# Mutating a nanobody against the copper chaperone CopZ

The target is the copper chaperone CopZ from Bacteroidota.

Target sequence: MKTLQFTTNINCNCCVAAVKPLLDKESRIQKWHVATGEPQKTLTIETEELNTSDIQSLVGRAGFNAQPR

Starting nanobody, numbered sequentially along the chain rather than by an antibody scheme: QVQLQESGGGLVQAGGSLRLSCAASGRTEDIHIMGWFRQAPGKEREFVAAISVFDGDTKYVDSVKGRFTISRDNSKNTVYLEMNSLKPEDTAVYYCGARDFGGRGWERESDYDYWGQGTQVTVSS

Predicted complex (target, then binder):
């Protein structure tokens, strides 16, 4: 199990609701968290198999961006 | 740093209804999922229902589907469990739980970070 972190522009509950179905549909993501209360809007992903570019692509399909930390 | 307070428990006849409430306070902006668990005497705490704070997506244990409804306040700080068609086997202490992360395992007690003190629900025949 590895933890991936990203700085994002997912800045509101409405934005989280938009990305949530894509994150939840991906069976290789075990846990995710968006820290909307922080300036960096950190997305934290726990996964065994996915890499940072997989997450960037997934977030991009929802209309947001994620930059690996 | 999140406090959960349940209310609404009590004694009710079989076939009756109760509505439980769970108010969250403190640093609630990180909560992603809130849920209800229950514990009957001599048993482990079991999952009942959970709801996403972002889009209102829900999950239920099969034994309560069609009878219980989980919902949330527009403020997203309060979650409700509307229990209809209650049966004696629903008798338990009901606990509200909250977890900071989304993803898998809404039914797993160990994945919840915060808990209330519990409210007793007793269903008499």
């Amino acid at each position: 199990m590895k933890t991936l972190q990203f700085t994002t522009n997912i800045n509101c509950n409405c934005c989280v609701a938009a990305v949530k179905p894509l994150l939840d549909k991906e069976s290789r993501i075990q846990k995710w968290h968006v820290a909307t209360g922080e300036p960096q809007k950190t997305l934290t992903i726990e996964t065994e198999e996915l890499n940072t570019s997989d997450i960037q692509s997934l977030v991009g399909r929802a209309g947001f961006n994620a930059q690996p930390r | 740093q999140v406090q959960l307070q349940e209310s609404g428990g009590g004694l009710v006849q079989a076939g009756g209804s109760l509505r439980l409430s769970c108010a969250a306070s403190g640093r609630t902006e990180d909560i992603h999922i809130m849920g209800w668990f229950r514990q009957a005497p001599g048993k482990e705490r079991e999952f009942v229902a959970a709801i996403s704070v972002f889009d209102g997506d829900t999950k239920y244990v099969d034994s309560v589907k069609g009878r219980f409804t989980i919902s949330r306040d527009n403020s997203k700080n309060t979650v409700y469990l509307e229990m209809n068609s209650l049966k004696p086997e629903d008798t338990a202490v009901y606990y509200c739980g909250a977890r900071d992360f989304g993803g898998r395992g809404w039914e797993r007690e160990s994945d919840y970070d915060y808990w209330g003190q519990g409210t007793q629900v007793t269903v008499s025949s």

However plausible they look, the structures and binding effects described here are computed predictions, not measurements.

1. Checked in silico, D57E looks like an upgrade. The binder's D57, in CDR2, forms a salt bridge with K20 on a target helix, and glutamate keeps it, though it also comes near the like charge of target D24. The extra methylene may let the carboxylate meet the lysine more comfortably, enough to outweigh any repulsion. This variant becomes the incumbent, the design on which the next mutation is made.

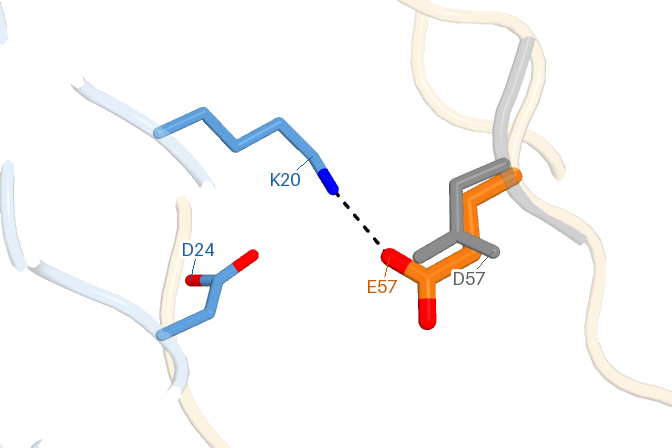
D57E beside target K20 and D24, with the old side chain in gray, the new one in orange and target residues in blue. These views use one predicted model apiece and draw its polar contacts as dashes; the text follows the consensus of the predictions, so the two can differ.

2. With G102I, the binder is predicted to rank far below the incumbent. G102, in CDR3, makes a main-chain hydrogen bond with W32 on a target strand. Isoleucine keeps that bond and packs against target K20 and W32, while binder E29 reaches target G37. But binder H32 and F54 come off W32, and binder R104 off target S27, suggesting that the branched side chain fits only by displacing its neighbors. Glycine stays.

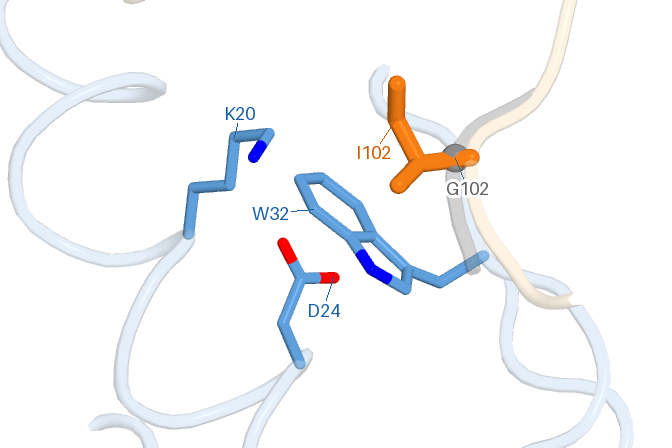
G102I with target K20, D24 and W32.

3. D111N is computed to be about neutral for binding. The CDR3 aspartate forms a salt bridge with target K31, whereas the uncharged amide only grazes that lysine. This ion pair apparently contributes little overall, as often happens where water competes for the charges. The incumbent keeps D111.

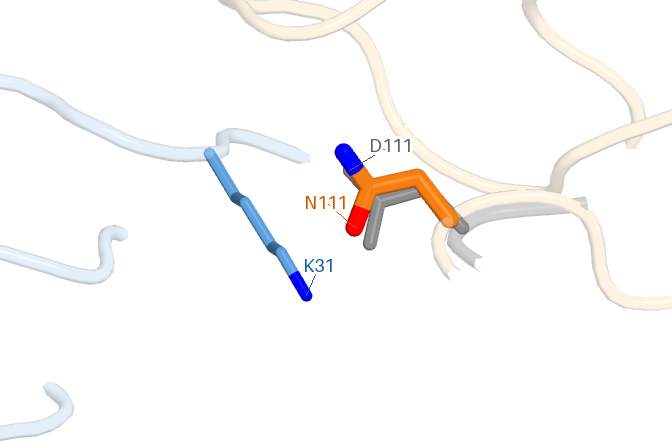
D111N next to target K31.

4. Under H32N, the modelled interface becomes much weaker. The binder's H32, in CDR1, lies against target W32 and H33 and hydrogen-bonds to the backbone of V34. Asparagine retains only a glancing contact with W32, and binder F54 also loses its packing there. A short amide probably cannot supply the reach and flat surface of the imidazole, and H32 is retained.

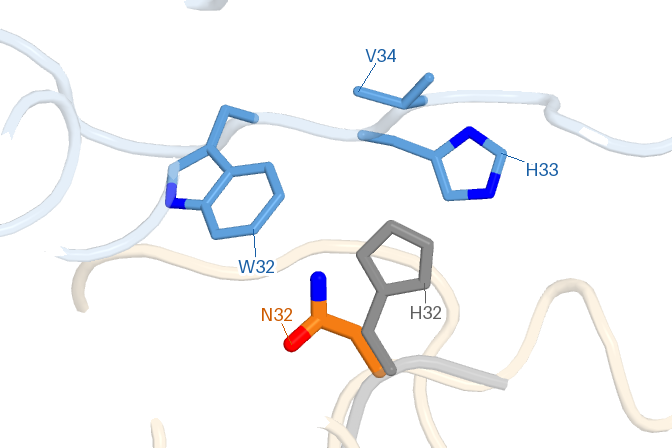
H32N with target W32, H33 and V34.

5. S52W, applied to the incumbent, is predicted to yield a far looser binder. The CDR2 serine only brushes target K20, but with tryptophan there the nanobody cannot be placed reliably on the target. A lightly engaged residue need not have free space around it, and the indole may simply be too large. The mutation is dropped.

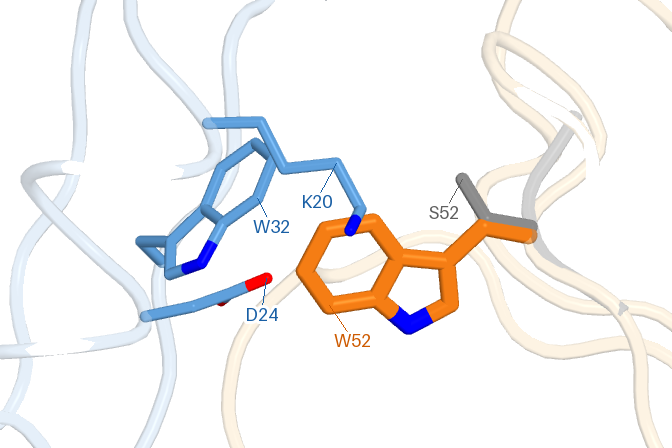
S52W, laid onto the earlier design's pose, with target K20, D24 and W32.

6. The G102P variant is expected to bind much less strongly. Glycine's backbone hydrogen bond with target W32 gives way to a complex with no dependable geometry. Proline lacks an amide hydrogen and restricts the main chain, either of which could spoil strand pairing. Taken with step 2, this suggests that the position needs glycine's small size or flexibility, and G102 remains.

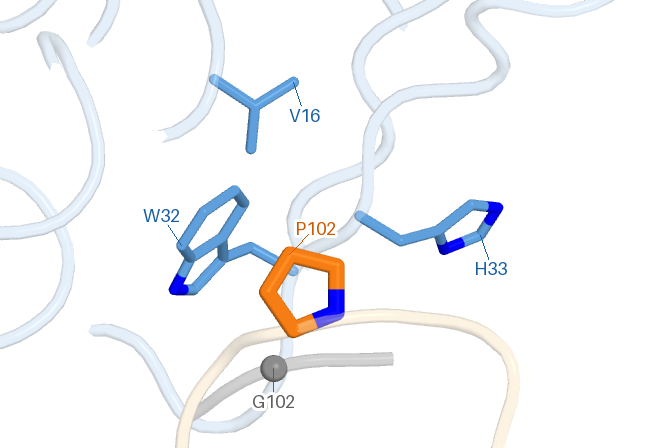
G102P with target V16, W32 and H33.

7. In silico, S52Q looks like a major downgrade. Glutamine packs against target K20, which serine hardly reaches, while binder F54 loses contact with target W32. As with tryptophan, the likely trouble is added bulk disturbing how CDR2 sits, so a new contact need not be a net gain. The incumbent keeps serine.

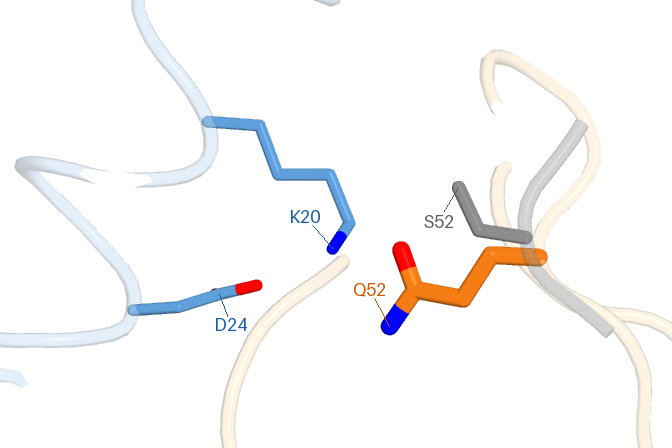
S52Q near target K20 and D24.

8. With D30S, the binder ranks above the incumbent in predicted binding. The CDR1 aspartate rests against target H33; with serine, the contact becomes a backbone hydrogen bond to that histidine. The smaller, neutral side chain may let the loop settle more favorably. Binder F54 again leaves target W32, so that loss alone is unlikely to explain the earlier setbacks. S30 is carried forward with E57.

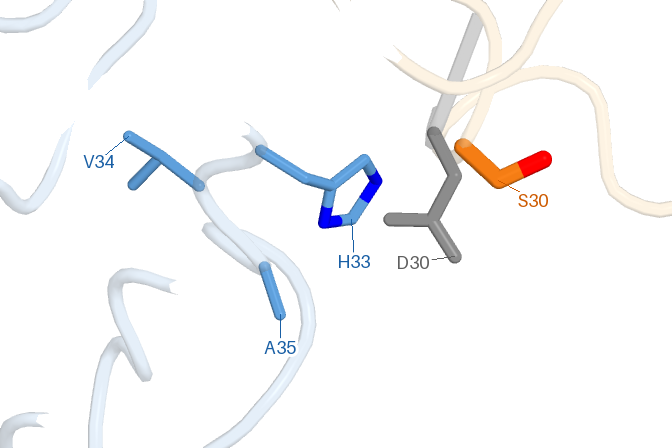
D30S with target H33, V34 and A35.

9. Together, S52Y and R104V are predicted to be strongly unfavorable for binding. In the incumbent, S52 skims target K20, while R104 in CDR3 hydrogen-bonds to the backbones of target D24 and E26, leans on S27 and pairs main chains with Q30. The double mutant has no trustworthy bound arrangement. Valine cannot replace arginine's long, polar side chain, and tyrosine again enlarges position 52, so either could be responsible. Neither is kept.

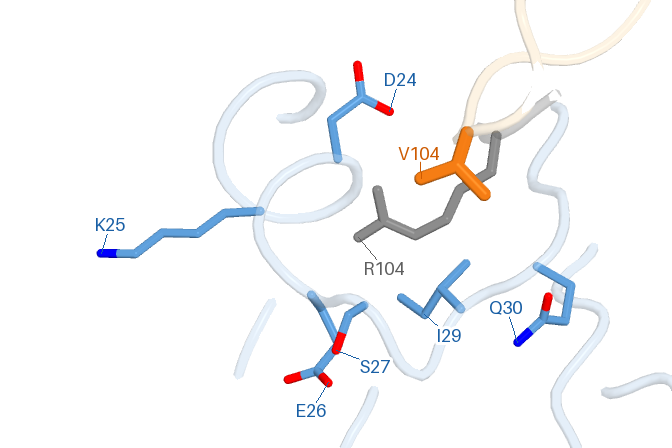
R104V with target D24, K25, E26, S27, I29 and Q30.

10. Under F101M, the interface is expected to become far weaker. The CDR3 phenylalanine lies across target K31, W32 and H33, and with methionine no convincing complex emerges. Hydrophobicity alone seems insufficient here: a rigid, flat ring probably covers this strand in a way that a flexible chain cannot. The incumbent is unchanged.

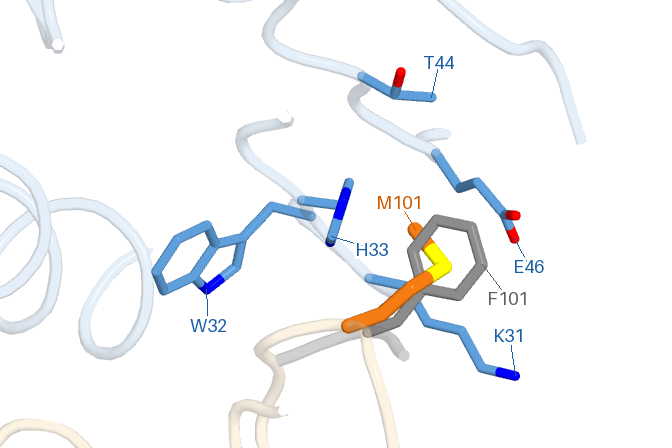
F101M with target K31, W32, H33, T44 and E46.

11. F101L and G102S, applied together, yield a much looser binder in the prediction. The original pair provides packing along target K31 to H33 and the backbone bond to W32, whereas the variant's placement is uncertain. Losing the ring and losing the glycine each echo earlier steps, but their effects cannot be separated here. Both are discarded.

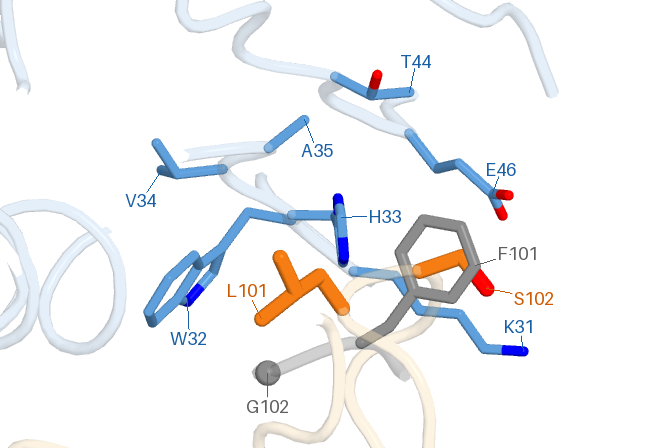
F101L and G102S, laid onto the earlier design's pose, with target K31 through A35, T44 and E46.

12. The variant carrying D100N and F101W is predicted to bind more strongly. Tryptophan keeps the packing on target K31, W32 and H33 and extends it to the strand residues T44 and E46. Binder position 100 makes only marginal contact with H33 as either aspartate or asparagine. The broader ring is the more visible explanation, but removing a negative charge may also matter, and neither mutation is tested alone. Both join the incumbent.

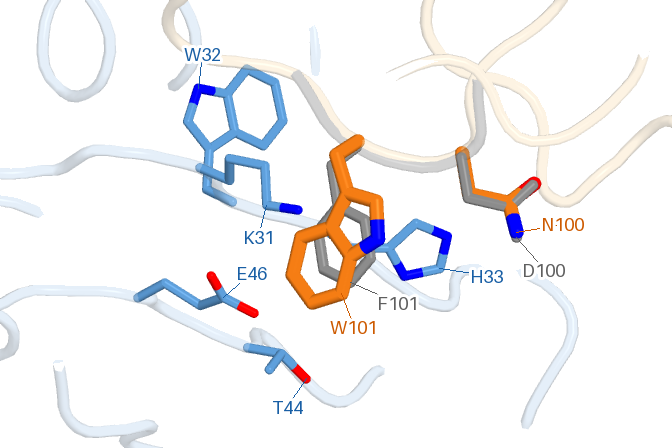
F101W and D100N with target K31, W32, H33, T44 and E46.

13. Checked computationally, H32G looks like a severe downgrade. Without the imidazole, the packing on target W32 and H33 and the hydrogen bond to V34 disappear. Binder F54 shifts from target N13 and A17 toward W32, binder R104 loses its bond to target E26, and binder R99 approaches the like charge of target K31. The histidine appears to help position the whole binding surface, and it stays.

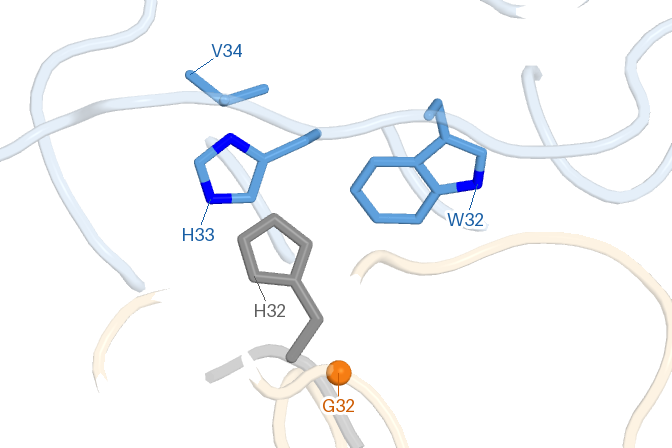
H32G with target W32, H33 and V34.

14. With F54M, the binder is expected to fall well below the incumbent. This CDR2 ring sits against N13, V16 and A17 on the target helix, and the methionine variant finds no well-defined binding mode. A flexible side chain may fit this patch poorly, though there are no reliable new contacts to confirm that. F54 is kept.

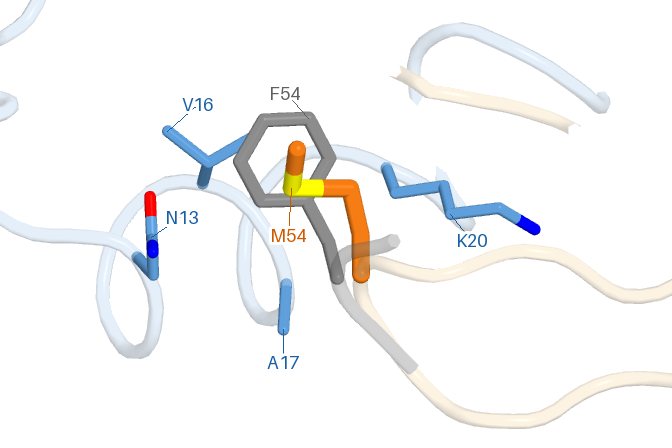
F54M with target N13, V16, A17 and K20.

15. E57T is computed to be very unfavorable for binding. Glutamate pairs with target K20 despite the nearby D24; with threonine, the complex can no longer be modelled with confidence. A short, neutral side chain cannot form the salt bridge that both aspartate and glutamate make, so the position seems to need the charge and benefit from the reach. E57 remains.

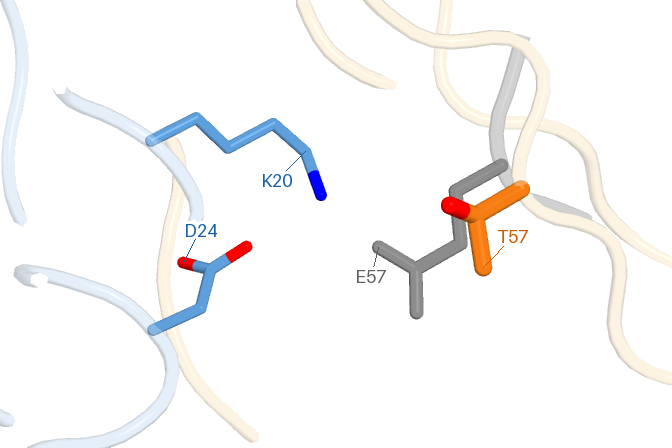
E57T beside target K20 and D24.

16. Under G103F, the predicted interface weakens sharply. This CDR3 glycine lies in light contact with target D24, Q30, K31 and W32, and phenylalanine leaves the nanobody without a credible docking position. The loop probably passes too close to the target to accommodate a ring, or needs a backbone conformation that favors glycine. The mutation is set aside.

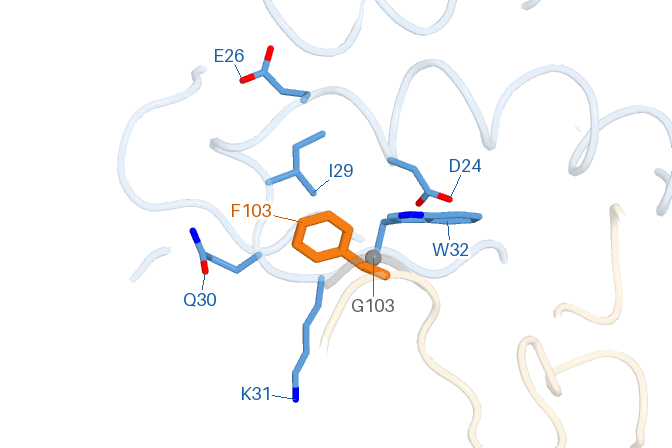
G103F with target D24, E26, I29, Q30, K31 and W32.

17. R99H, applied to the incumbent, is modelled as giving a far looser binder. The CDR3 arginine scarcely meets target K31, and histidine makes no consistent contact, so the local picture explains little. Elsewhere, binder G103 gains a backbone hydrogen bond to target D24, but binder H32 loses its hold on target H33 and V34, and binder F54 leaves target A17. R99 may support the loops indirectly, and it is retained.

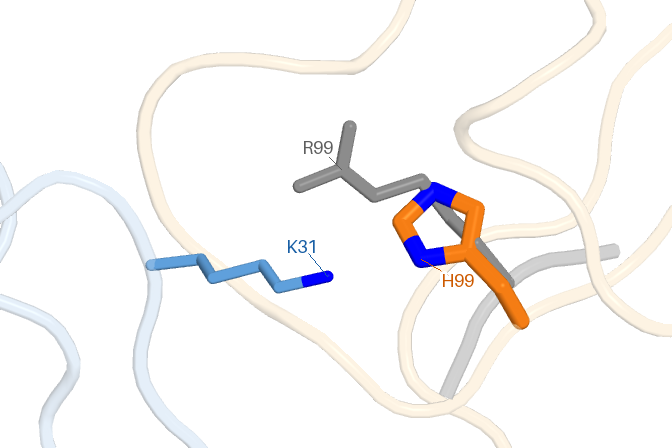
R99H near target K31.

18. The variant with F54A and W101F is expected to bind less strongly. Alanine still touches target V16 and A17 but loses N13, while phenylalanine keeps target K31, W32, H33 and T44 but loses E46. Reduced packing at either site could account for the decline. It is milder than with F54M, so a ring at 54 is evidently not essential for a modelled complex. Neither mutation is adopted.

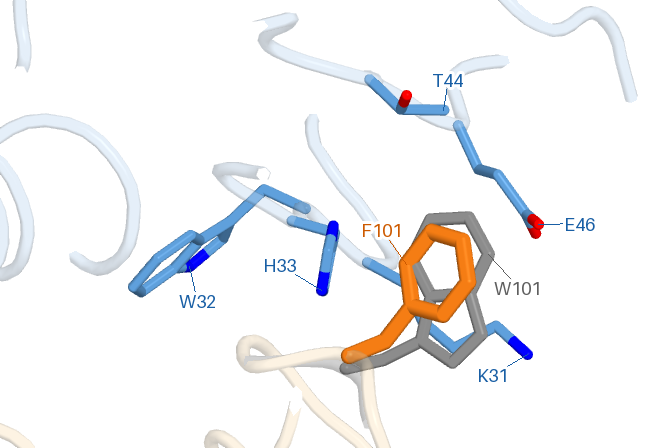
W101F with target K31, W32, H33, T44 and E46.

The best design is the incumbent from step 12, carrying D30S, D57E, D100N and F101W. It is predicted to bind far better than the starting nanobody, and its interface is modelled with confidence.

Final sequence: QVQLQESGGGLVQAGGSLRLSCAASGRTESIHIMGWFRQAPGKEREFVAAISVFDGETKYVDSVKGRFTISRDNSKNTVYLEMNSLKPEDTAVYYCGARNWGGRGWERESDYDYWGQGTQVTVSS

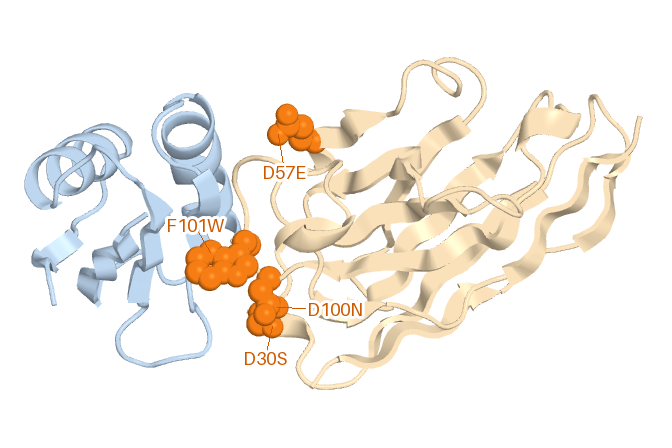
The final complex, with the target in pale blue, the binder in pale orange and side chains that differ from the start as orange spheres.

The predictions favor a binder that grips the target strand from Q30 to V34 together with the helix carrying K20. On the strand, they favor a broad aromatic at binder position 101, best as tryptophan alongside N100, and histidine at 32 for both packing and hydrogen bonding. Glycines at 102 and 103 seem to let CDR3 lie close, while R104 reaches the target backbone, although its contribution is never isolated. On the helix, they favor phenylalanine at binder position 54 and an acid at 57, preferably glutamate, which joins the binder's unvaried D55 in pairing with target K20.

Around that core, the predictions prefer serine to aspartate at binder position 30 and arginine to histidine at 99, while the salt bridge from 111 appears dispensable. They argue against adding bulk at 52, replacing either glycine, exchanging the rings at 54 or 101 for methionine, shrinking H32 or removing the charge at 57.